Q: What is the target?

A: It is a Clostridium protein containing a family 96 carbohydrate-binding module, and the sequence here may be just one domain of it.

Q: The target sequence is: MKLISVYPSSISVISRRFNEENFYENKYLPVGNVTGNDSNVFRTLMMFDIKDKVLGTYNIKSASLNFCVEKNIYNSKKISGNKIFLNENKKEYNPLSVNWNNAPNFEYTGKFLIIESNKDQEFVSVDVFDIVKKWIDYYENNYGLTLTGIEDIENCISIFSYSRNRNKPYLSLEVE

The starting design, a 73-residue minibinder, is: DDDDRFDRKFRWFIRIARRLIGGGDGGDSESSSSFMASLRRLYFRAKRLNKKDRRKALFKMFNKVLDFLVERR

A model of the two together, with the target as the first chain:
Amino acid sequence: MKLISVYPSSISVISRRFNEENFYENKYLPVGNVTGNDSNVFRTLMMFDIKDKVLGTYNIKSASLNFCVEKNIYNSKKISGNKIFLNENKKEYNPLSVNWNNAPNFEYTGKFLIIESNKDQEFVSVDVFDIVKKWIDYYENNYGLTLTGIEDIENCISIFSYSRNRNKPYLSLEVE
Amino acid sequence: DDDDRFDRKFRWFIRIARRLIGGGDGGDSESSSSFMASLRRLYFRAKRLNKKDRRKALFKMFNKVLDFLVERR
Repeated sequence: MKLISVYPSSISVISRRFNEENFYENKYLPVGNVTGNDSNVFRTLMMFDIKDKVLGTYNIKSASLNFCVEKNIYNSKKISGNKIFLNENKKEYNPLSVNWNNAPNFEYTGKFLIIESNKDQEFVSVDVFDIVKKWIDYYENNYGLTLTGIEDIENCISIFSYSRNRNKPYLSLEVE
Repeated sequence: DDDDRFDRKFRWFIRIARRLIGGGDGGDSESSSSFMASLRRLYFRAKRLNKKDRRKALFKMFNKVLDFLVERR
């Protein structure tokens, strides 16, 4: 039994308000909605190169996607915590040029995170076994994920850590 | 024309930052004033830049707001 950590091969942040801008490899990964009707909705796209890390012959027993929460803001009078939805991208995209206008369509995986804490540097985890197994079985269909938040309530935003410190997002794979 | 588009992006960005700062009560008002002053300085420097360097300034402003949000307790 062996544990493997797989880090993203790319991360891009996109924004509805800055719809033509690409925030490739940004040091923070915002997901959610900062302002209601004027809404600056943020989504984060990430890809994982599983083929080179798993060698194609491993039998996966479990898989989790892990994030470090740098900041979590929500209106506790309206909701009890932020929800971050995992959506599977359905087509290829260029992480260096993706923006709100050209982002790939995606399909909700049925997997989500609830973030209720305002504690700094809290790691959160979500089960992604079925997603990762599909990517291993069908490498050409691995277009990564789009993270979305609550987009219809003001100031529901989670900010995750990337690139600047040791708290990057990663897949934790248990293989044999 | 390009100047107008940049000004609209900046004003929108400032509005977002102000809403996020204004949601804090009992916070460090001196820190918030310093942050807004630094953001305004970046904006005025950026107005004199070509299109490519304006994009870099926008990226800097975006991360300054995120830094402030992350650092604020």

Where do they meet?

A: The binder's first helix lies against target loops bearing Arg17, Phe18, Glu21 and Asn40. Its third helix runs past the target's Phe23, Asn26 and Lys27 to strands carrying Tyr28, Pro30, Phe42 and Ile159. All structures and outcomes here are computed by modelling the interface, and none is measured.

Q: What happens when the binder takes Arg15 to Asn and Leu66 to Ala?

A: Arg15 forms a salt bridge with the target's Asp38, while Leu66 rests on its Tyr28 and Pro30. The variant is expected to be a much weaker binder than the parent sequence, the best design so far, and has no reliable pose. Losing either the charge pair or the hydrophobic contact could be responsible.

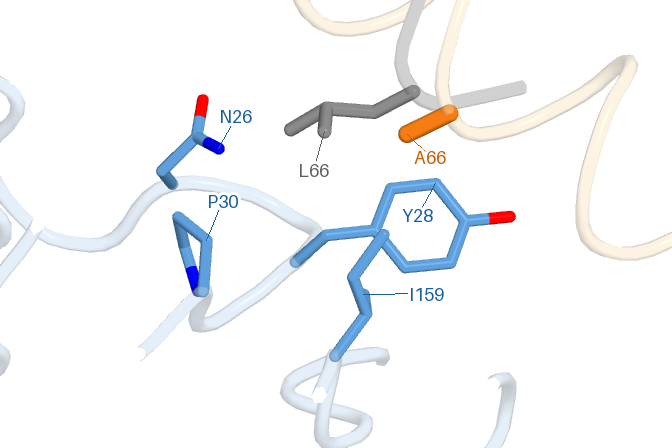
Leu66 to Ala near the target's Tyr28 and Pro30, with the old side chain gray, the new one orange and target residues blue. Dashes in these pictures mark polar contacts in a single prediction; the text follows the consensus of the predictions, so the two can differ.

Q: What about Trp12 to Gly with Arg19 to Asp?

A: Trp12 leans on the target's Arg17, and Arg19 meets its Thr35 and Asp38. A stronger binder is expected, so this becomes the parent sequence. Gly12 only grazes the target, while Asp19 keeps Thr35 and hydrogen-bonds to Asn40. An acid may suit the neighbourhood of Arg17, though the gain could come from either swap.

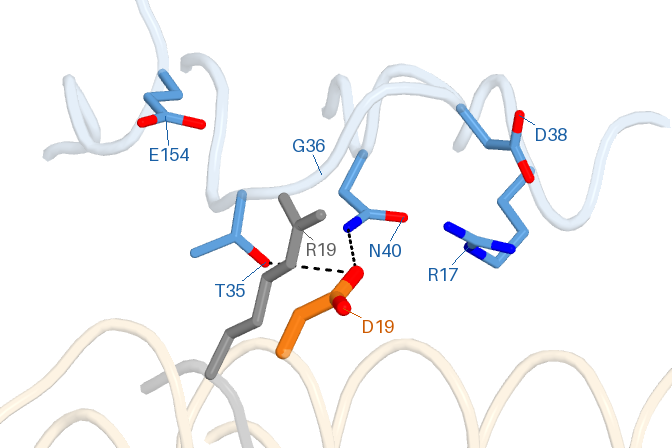
Arg19 to Asp beside the target's Arg17, Thr35, Asp38 and Asn40.

Q: And Asp67 to Tyr?

A: Asp67 makes a salt bridge to the target's Lys27 and a hydrogen bond to its Tyr28. This variant is expected to bind much more weakly, and no trustworthy pose emerges. A bulky, neutral ring probably cannot replace a small acid that serves both partners.

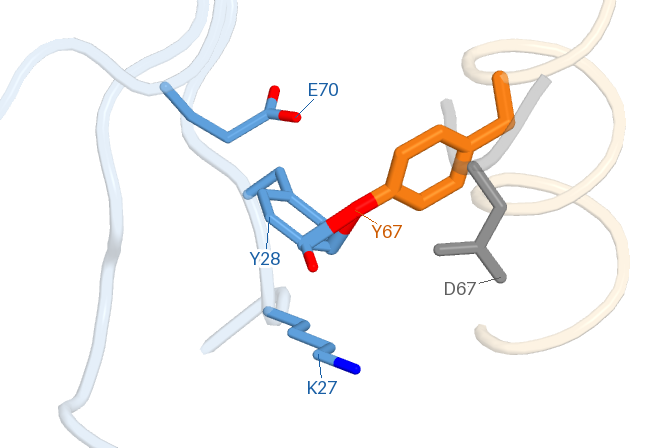
Asp67 to Tyr near the target's Lys27 and Tyr28.

Q: How does Leu69 to Gln fare?

A: Leu69 sits against the target's Ile159. The expectation is a weaker binder. Gln69 lies against the target's Lys71 and Ile73 instead, which suggests that these contacts do not repay the lost hydrophobic pairing.

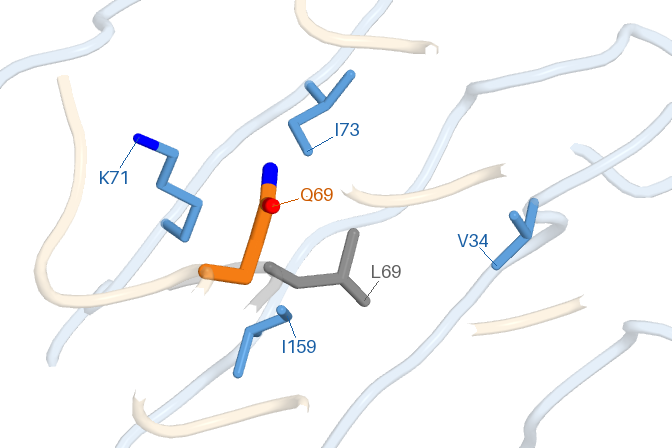
Leu69 to Gln among the target's Lys71, Ile73 and Ile159.

Q: Suppose Lys9 to Arg comes with Asp67 to Asn.

A: Lys9 pairs with the target's Glu21, and Asp67 with its Lys27 and Tyr28. Much weaker binding is predicted, with no dependable pose. Asn is about the size of Asp but uncharged, so this fits a need for the acid at 67, although Arg9 may contribute.

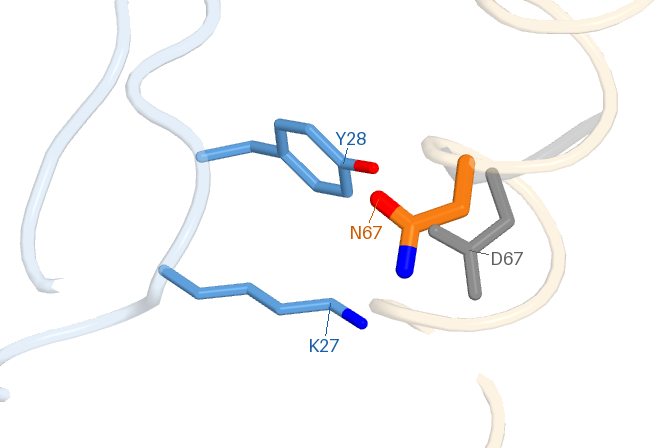
Asp67 to Asn, overlaid on the earlier design's pose, beside the target's Lys27 and Tyr28.

Q: What does Leu69 to Glu do?

A: It again replaces the leucine touching the target's Ile159. The variant is expected to be a far weaker binder, even though Glu69 forms a salt bridge with the target's Lys71. As with Gln, the likely cost is the nonpolar contact, and an exposed charge pair often returns little because water competes for it.

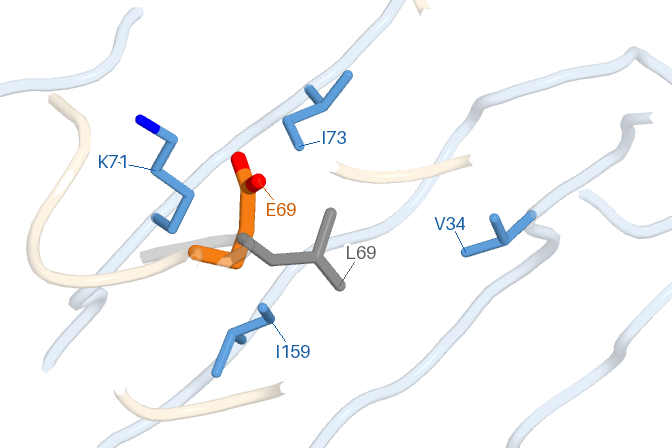
Leu69 to Glu near the target's Lys71 and Ile159.

Q: And Phe62 to Tyr together with Asn63 to Ala?

A: Phe62 nestles among the target's Val13, Phe23, Asn26 and Phe42, and Asn63 hydrogen-bonds to that same Asn26. Predicted binding falls sharply, and the pose is uncertain. The added hydroxyl may fit poorly in a mostly nonpolar pocket, or the missing hydrogen bond may matter.

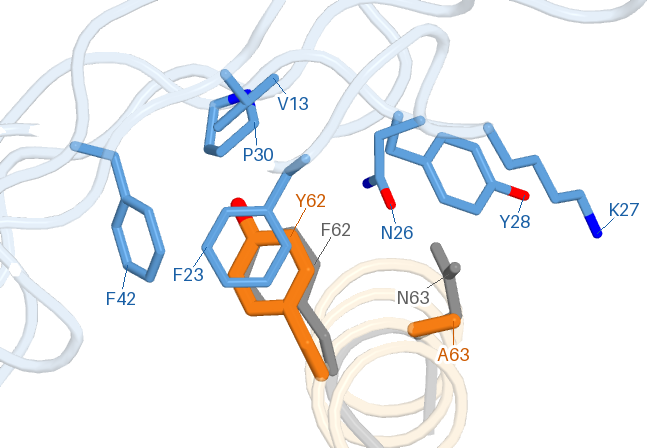
Phe62 to Tyr and Asn63 to Ala by the target's Val13, Phe23, Asn26 and Phe42.

Q: What comes of Gly12 to Arg and Leu66 to Val?

A: Gly12 just brushes the target's Arg17 and Phe18, while Leu66 covers its Tyr28 and Pro30. This pair is expected to give a weaker binder. The pose shifts: Arg12 reaches the target's Asn19 and Glu20, Val66 meets Phe42, and the binder's Asp67 loses its salt bridge to Lys27. Like Ala, Val may be too short for position 66, but Arg12 could also drive the movement.

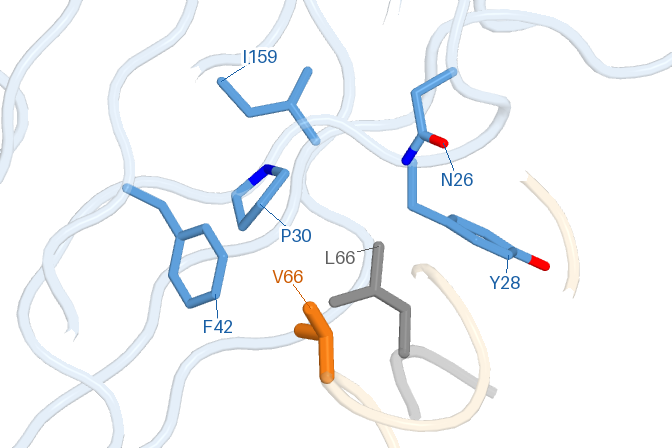
Leu66 to Val near the target's Tyr28, Pro30 and Phe42.

Q: How about Arg15 to Trp with Asn63 to Tyr?

A: In this parent sequence, Arg15 sits close to the target's like-charged Arg17, and Asn63 bonds to its Asn26. A much weaker binder is expected, without a credible pose. Any relief of repulsion seems outweighed, perhaps by crowding from the large rings or by loss of the hydrogen bond.

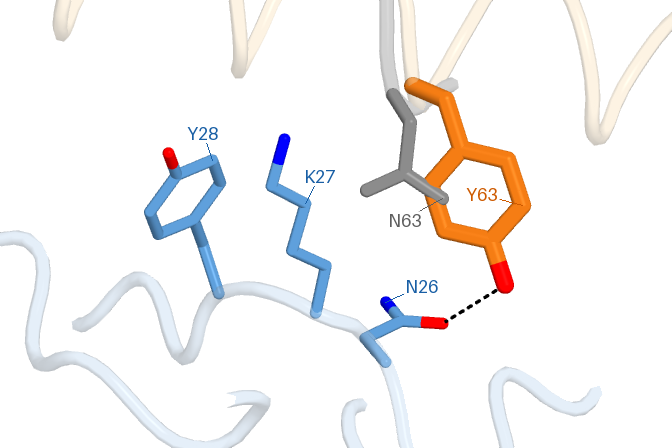
Asn63 to Tyr beside the target's Asn26, Lys27 and Tyr28.

Q: And at the same positions, Arg15 to Asp with Asn63 to Glu?

A: The old contacts are again with the target's Arg17 and Asn26. The variant is expected to be a weaker binder. Asp15 gains a salt bridge to Arg17, but Glu63 hardly reaches Asn26 or Lys27. Every replacement of Asn63 so far accompanies a predicted loss, which points to its hydrogen bond, though each comes with another swap.

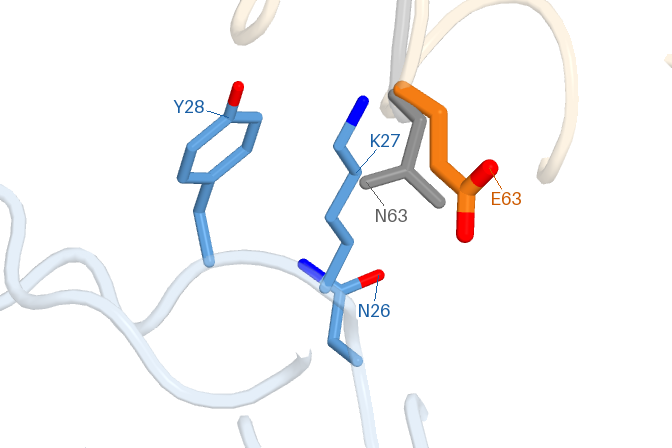
Asn63 to Glu near the target's Asn26 and Lys27.

Q: What about Leu58 to Ile?

A: Leu58 makes only glancing contact with the target's Glu21 and Phe23. The variant is expected to be a stronger binder and takes over as the parent sequence. Ile58 settles against both residues, so branching nearer the backbone apparently puts the same hydrophobic bulk where this surface can use it.

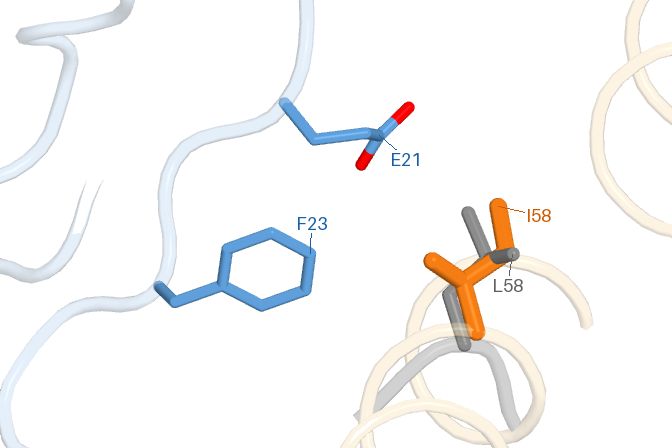
Leu58 to Ile against the target's Glu21 and Phe23.

Q: What if Leu69 to Glu is combined with Arg72 to Met?

A: Leu69 contacts the target's Ile159, and Arg72 has a backbone hydrogen bond with its Lys71. Binding is predicted to be far weaker, with no convincing pose. Glu69 alone already brings a large predicted loss, so little can be inferred about Met72.

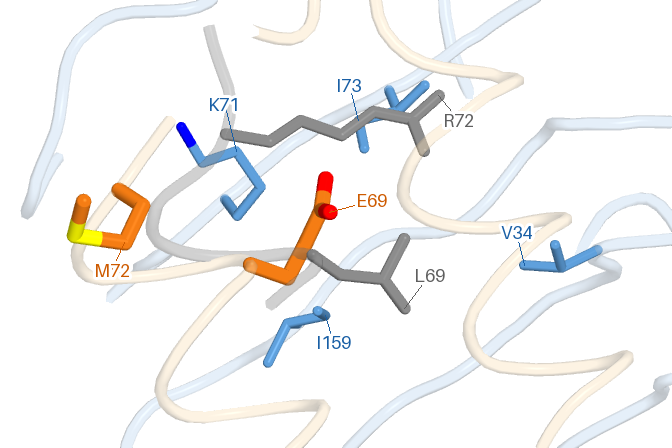
Leu69 to Glu and Arg72 to Met near the target's Lys71, Ile73 and Ile159.

Q: And Phe13 to Gln with Phe59 to Ile?

A: Phe13 lies on the target's Phe18, and Phe59 on its Asn22 and Phe23. The result is expected to be a much weaker binder. Gln13 still touches Phe18 and Ile59 still touches Phe23, but the binder's Ile16 loses Phe18 and its Ile58 loses Phe23. The rings probably offer broader contact and support their neighbours, though their roles cannot be separated.

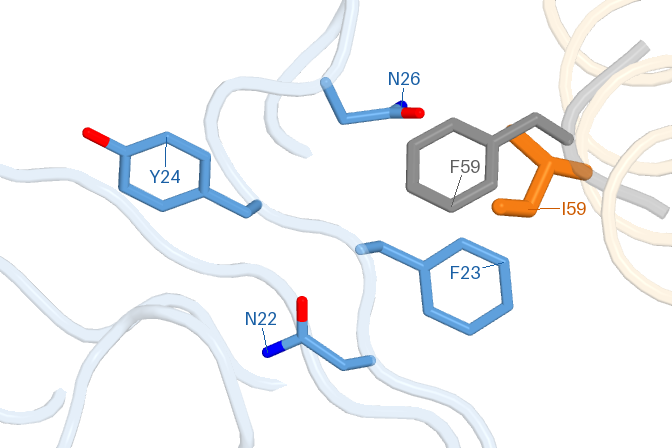
Phe59 to Ile beside the target's Asn22 and Phe23.

Q: How do Ile16 to Leu and Arg48 to Pro turn out?

A: Ile16 touches the target's Arg17, Phe18 and Asn40, while Arg48, in a binder loop, has no lasting contact. A stronger binder is expected, and both swaps enter the parent sequence. Leu16 keeps Phe18 and Asn40, and Pro48 stays clear of the target. The contacts do not explain the gain, which might reflect leucine's preference for helices or a stiffer loop.

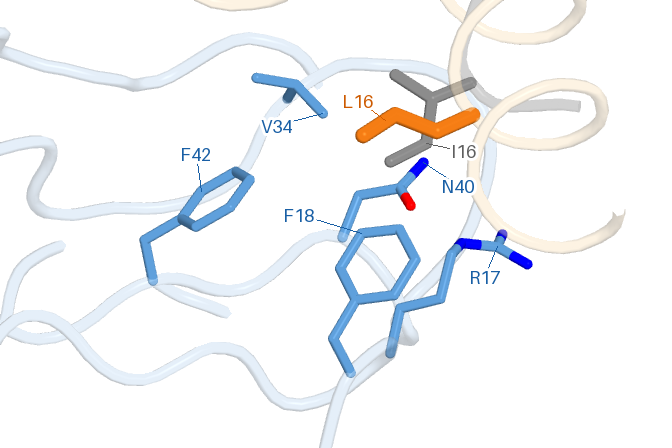
Ile16 to Leu near the target's Arg17, Phe18 and Asn40.

Q: What about Phe13 to Arg with Leu20 to Asp?

A: Phe13 rests on the target's Phe18, and Leu20 on its Val34. This variant is expected to be a far weaker binder and lacks a reliable pose. Both swaps put a charge against a nonpolar partner, and either could be costly.

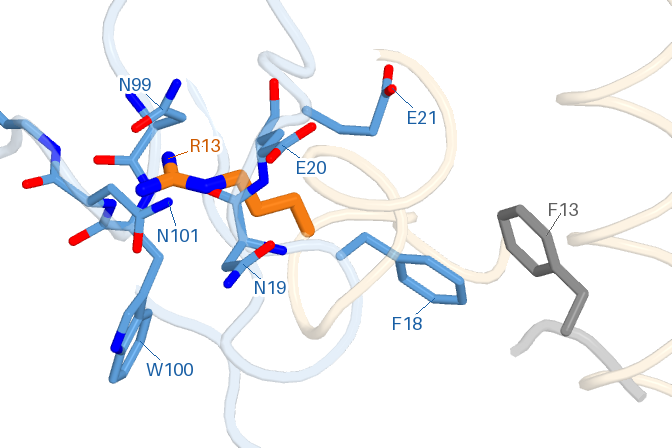
Phe13 to Arg, overlaid on the earlier design's pose, near the target's Phe18 and Glu21.

Q: Which design is best overall?

A: It carries Trp12 to Gly, Ile16 to Leu, Arg19 to Asp, Arg48 to Pro and Leu58 to Ile. It is expected to be a much stronger binder than the start, with a confidently modelled interface in which Asp19 also pairs with the target's Arg17.

Its sequence is: DDDDRFDRKFRGFIRLARDLIGGGDGGDSESSSSFMASLRRLYFRAKPLNKKDRRKAIFKMFNKVLDFLVERR

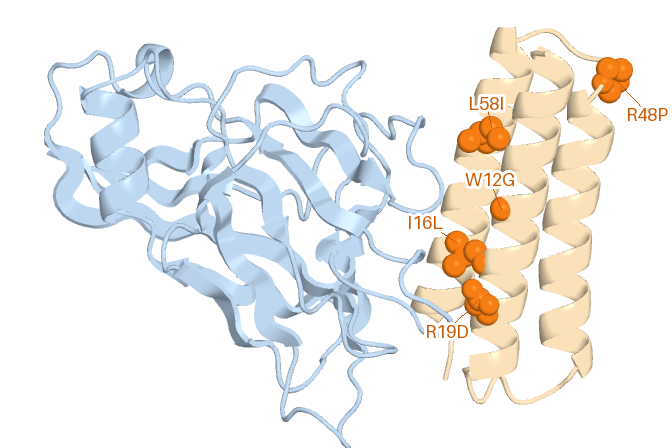
The final complex, with the target pale blue, the binder pale orange and side chains that differ from the start as orange spheres.

Q: So what does this target want from a binder?

A: The predictions favor a hydrophobic face with well-placed polar anchors. Single swaps give the clearest evidence: the binder's Ile58 against the target's Glu21 and Phe23, Leu69 against Ile159, and Asp67 serving Lys27 and Tyr28.

Paired swaps suggest, less firmly, keeping the binder's aromatic Phe13 on the target's Phe18, Phe59 on Phe23 and Phe62 in the pocket by Phe42. They also support leucines at 16, 20 and 66, a hydrogen-bonding Asn63, and Gly12 with Asp19.

The predictions argue against polar or charged replacements for the hydrophobic contacts, shortening Leu66, and giving up the acid at 67. A new salt bridge is no assurance of better predicted binding when it costs an existing contact.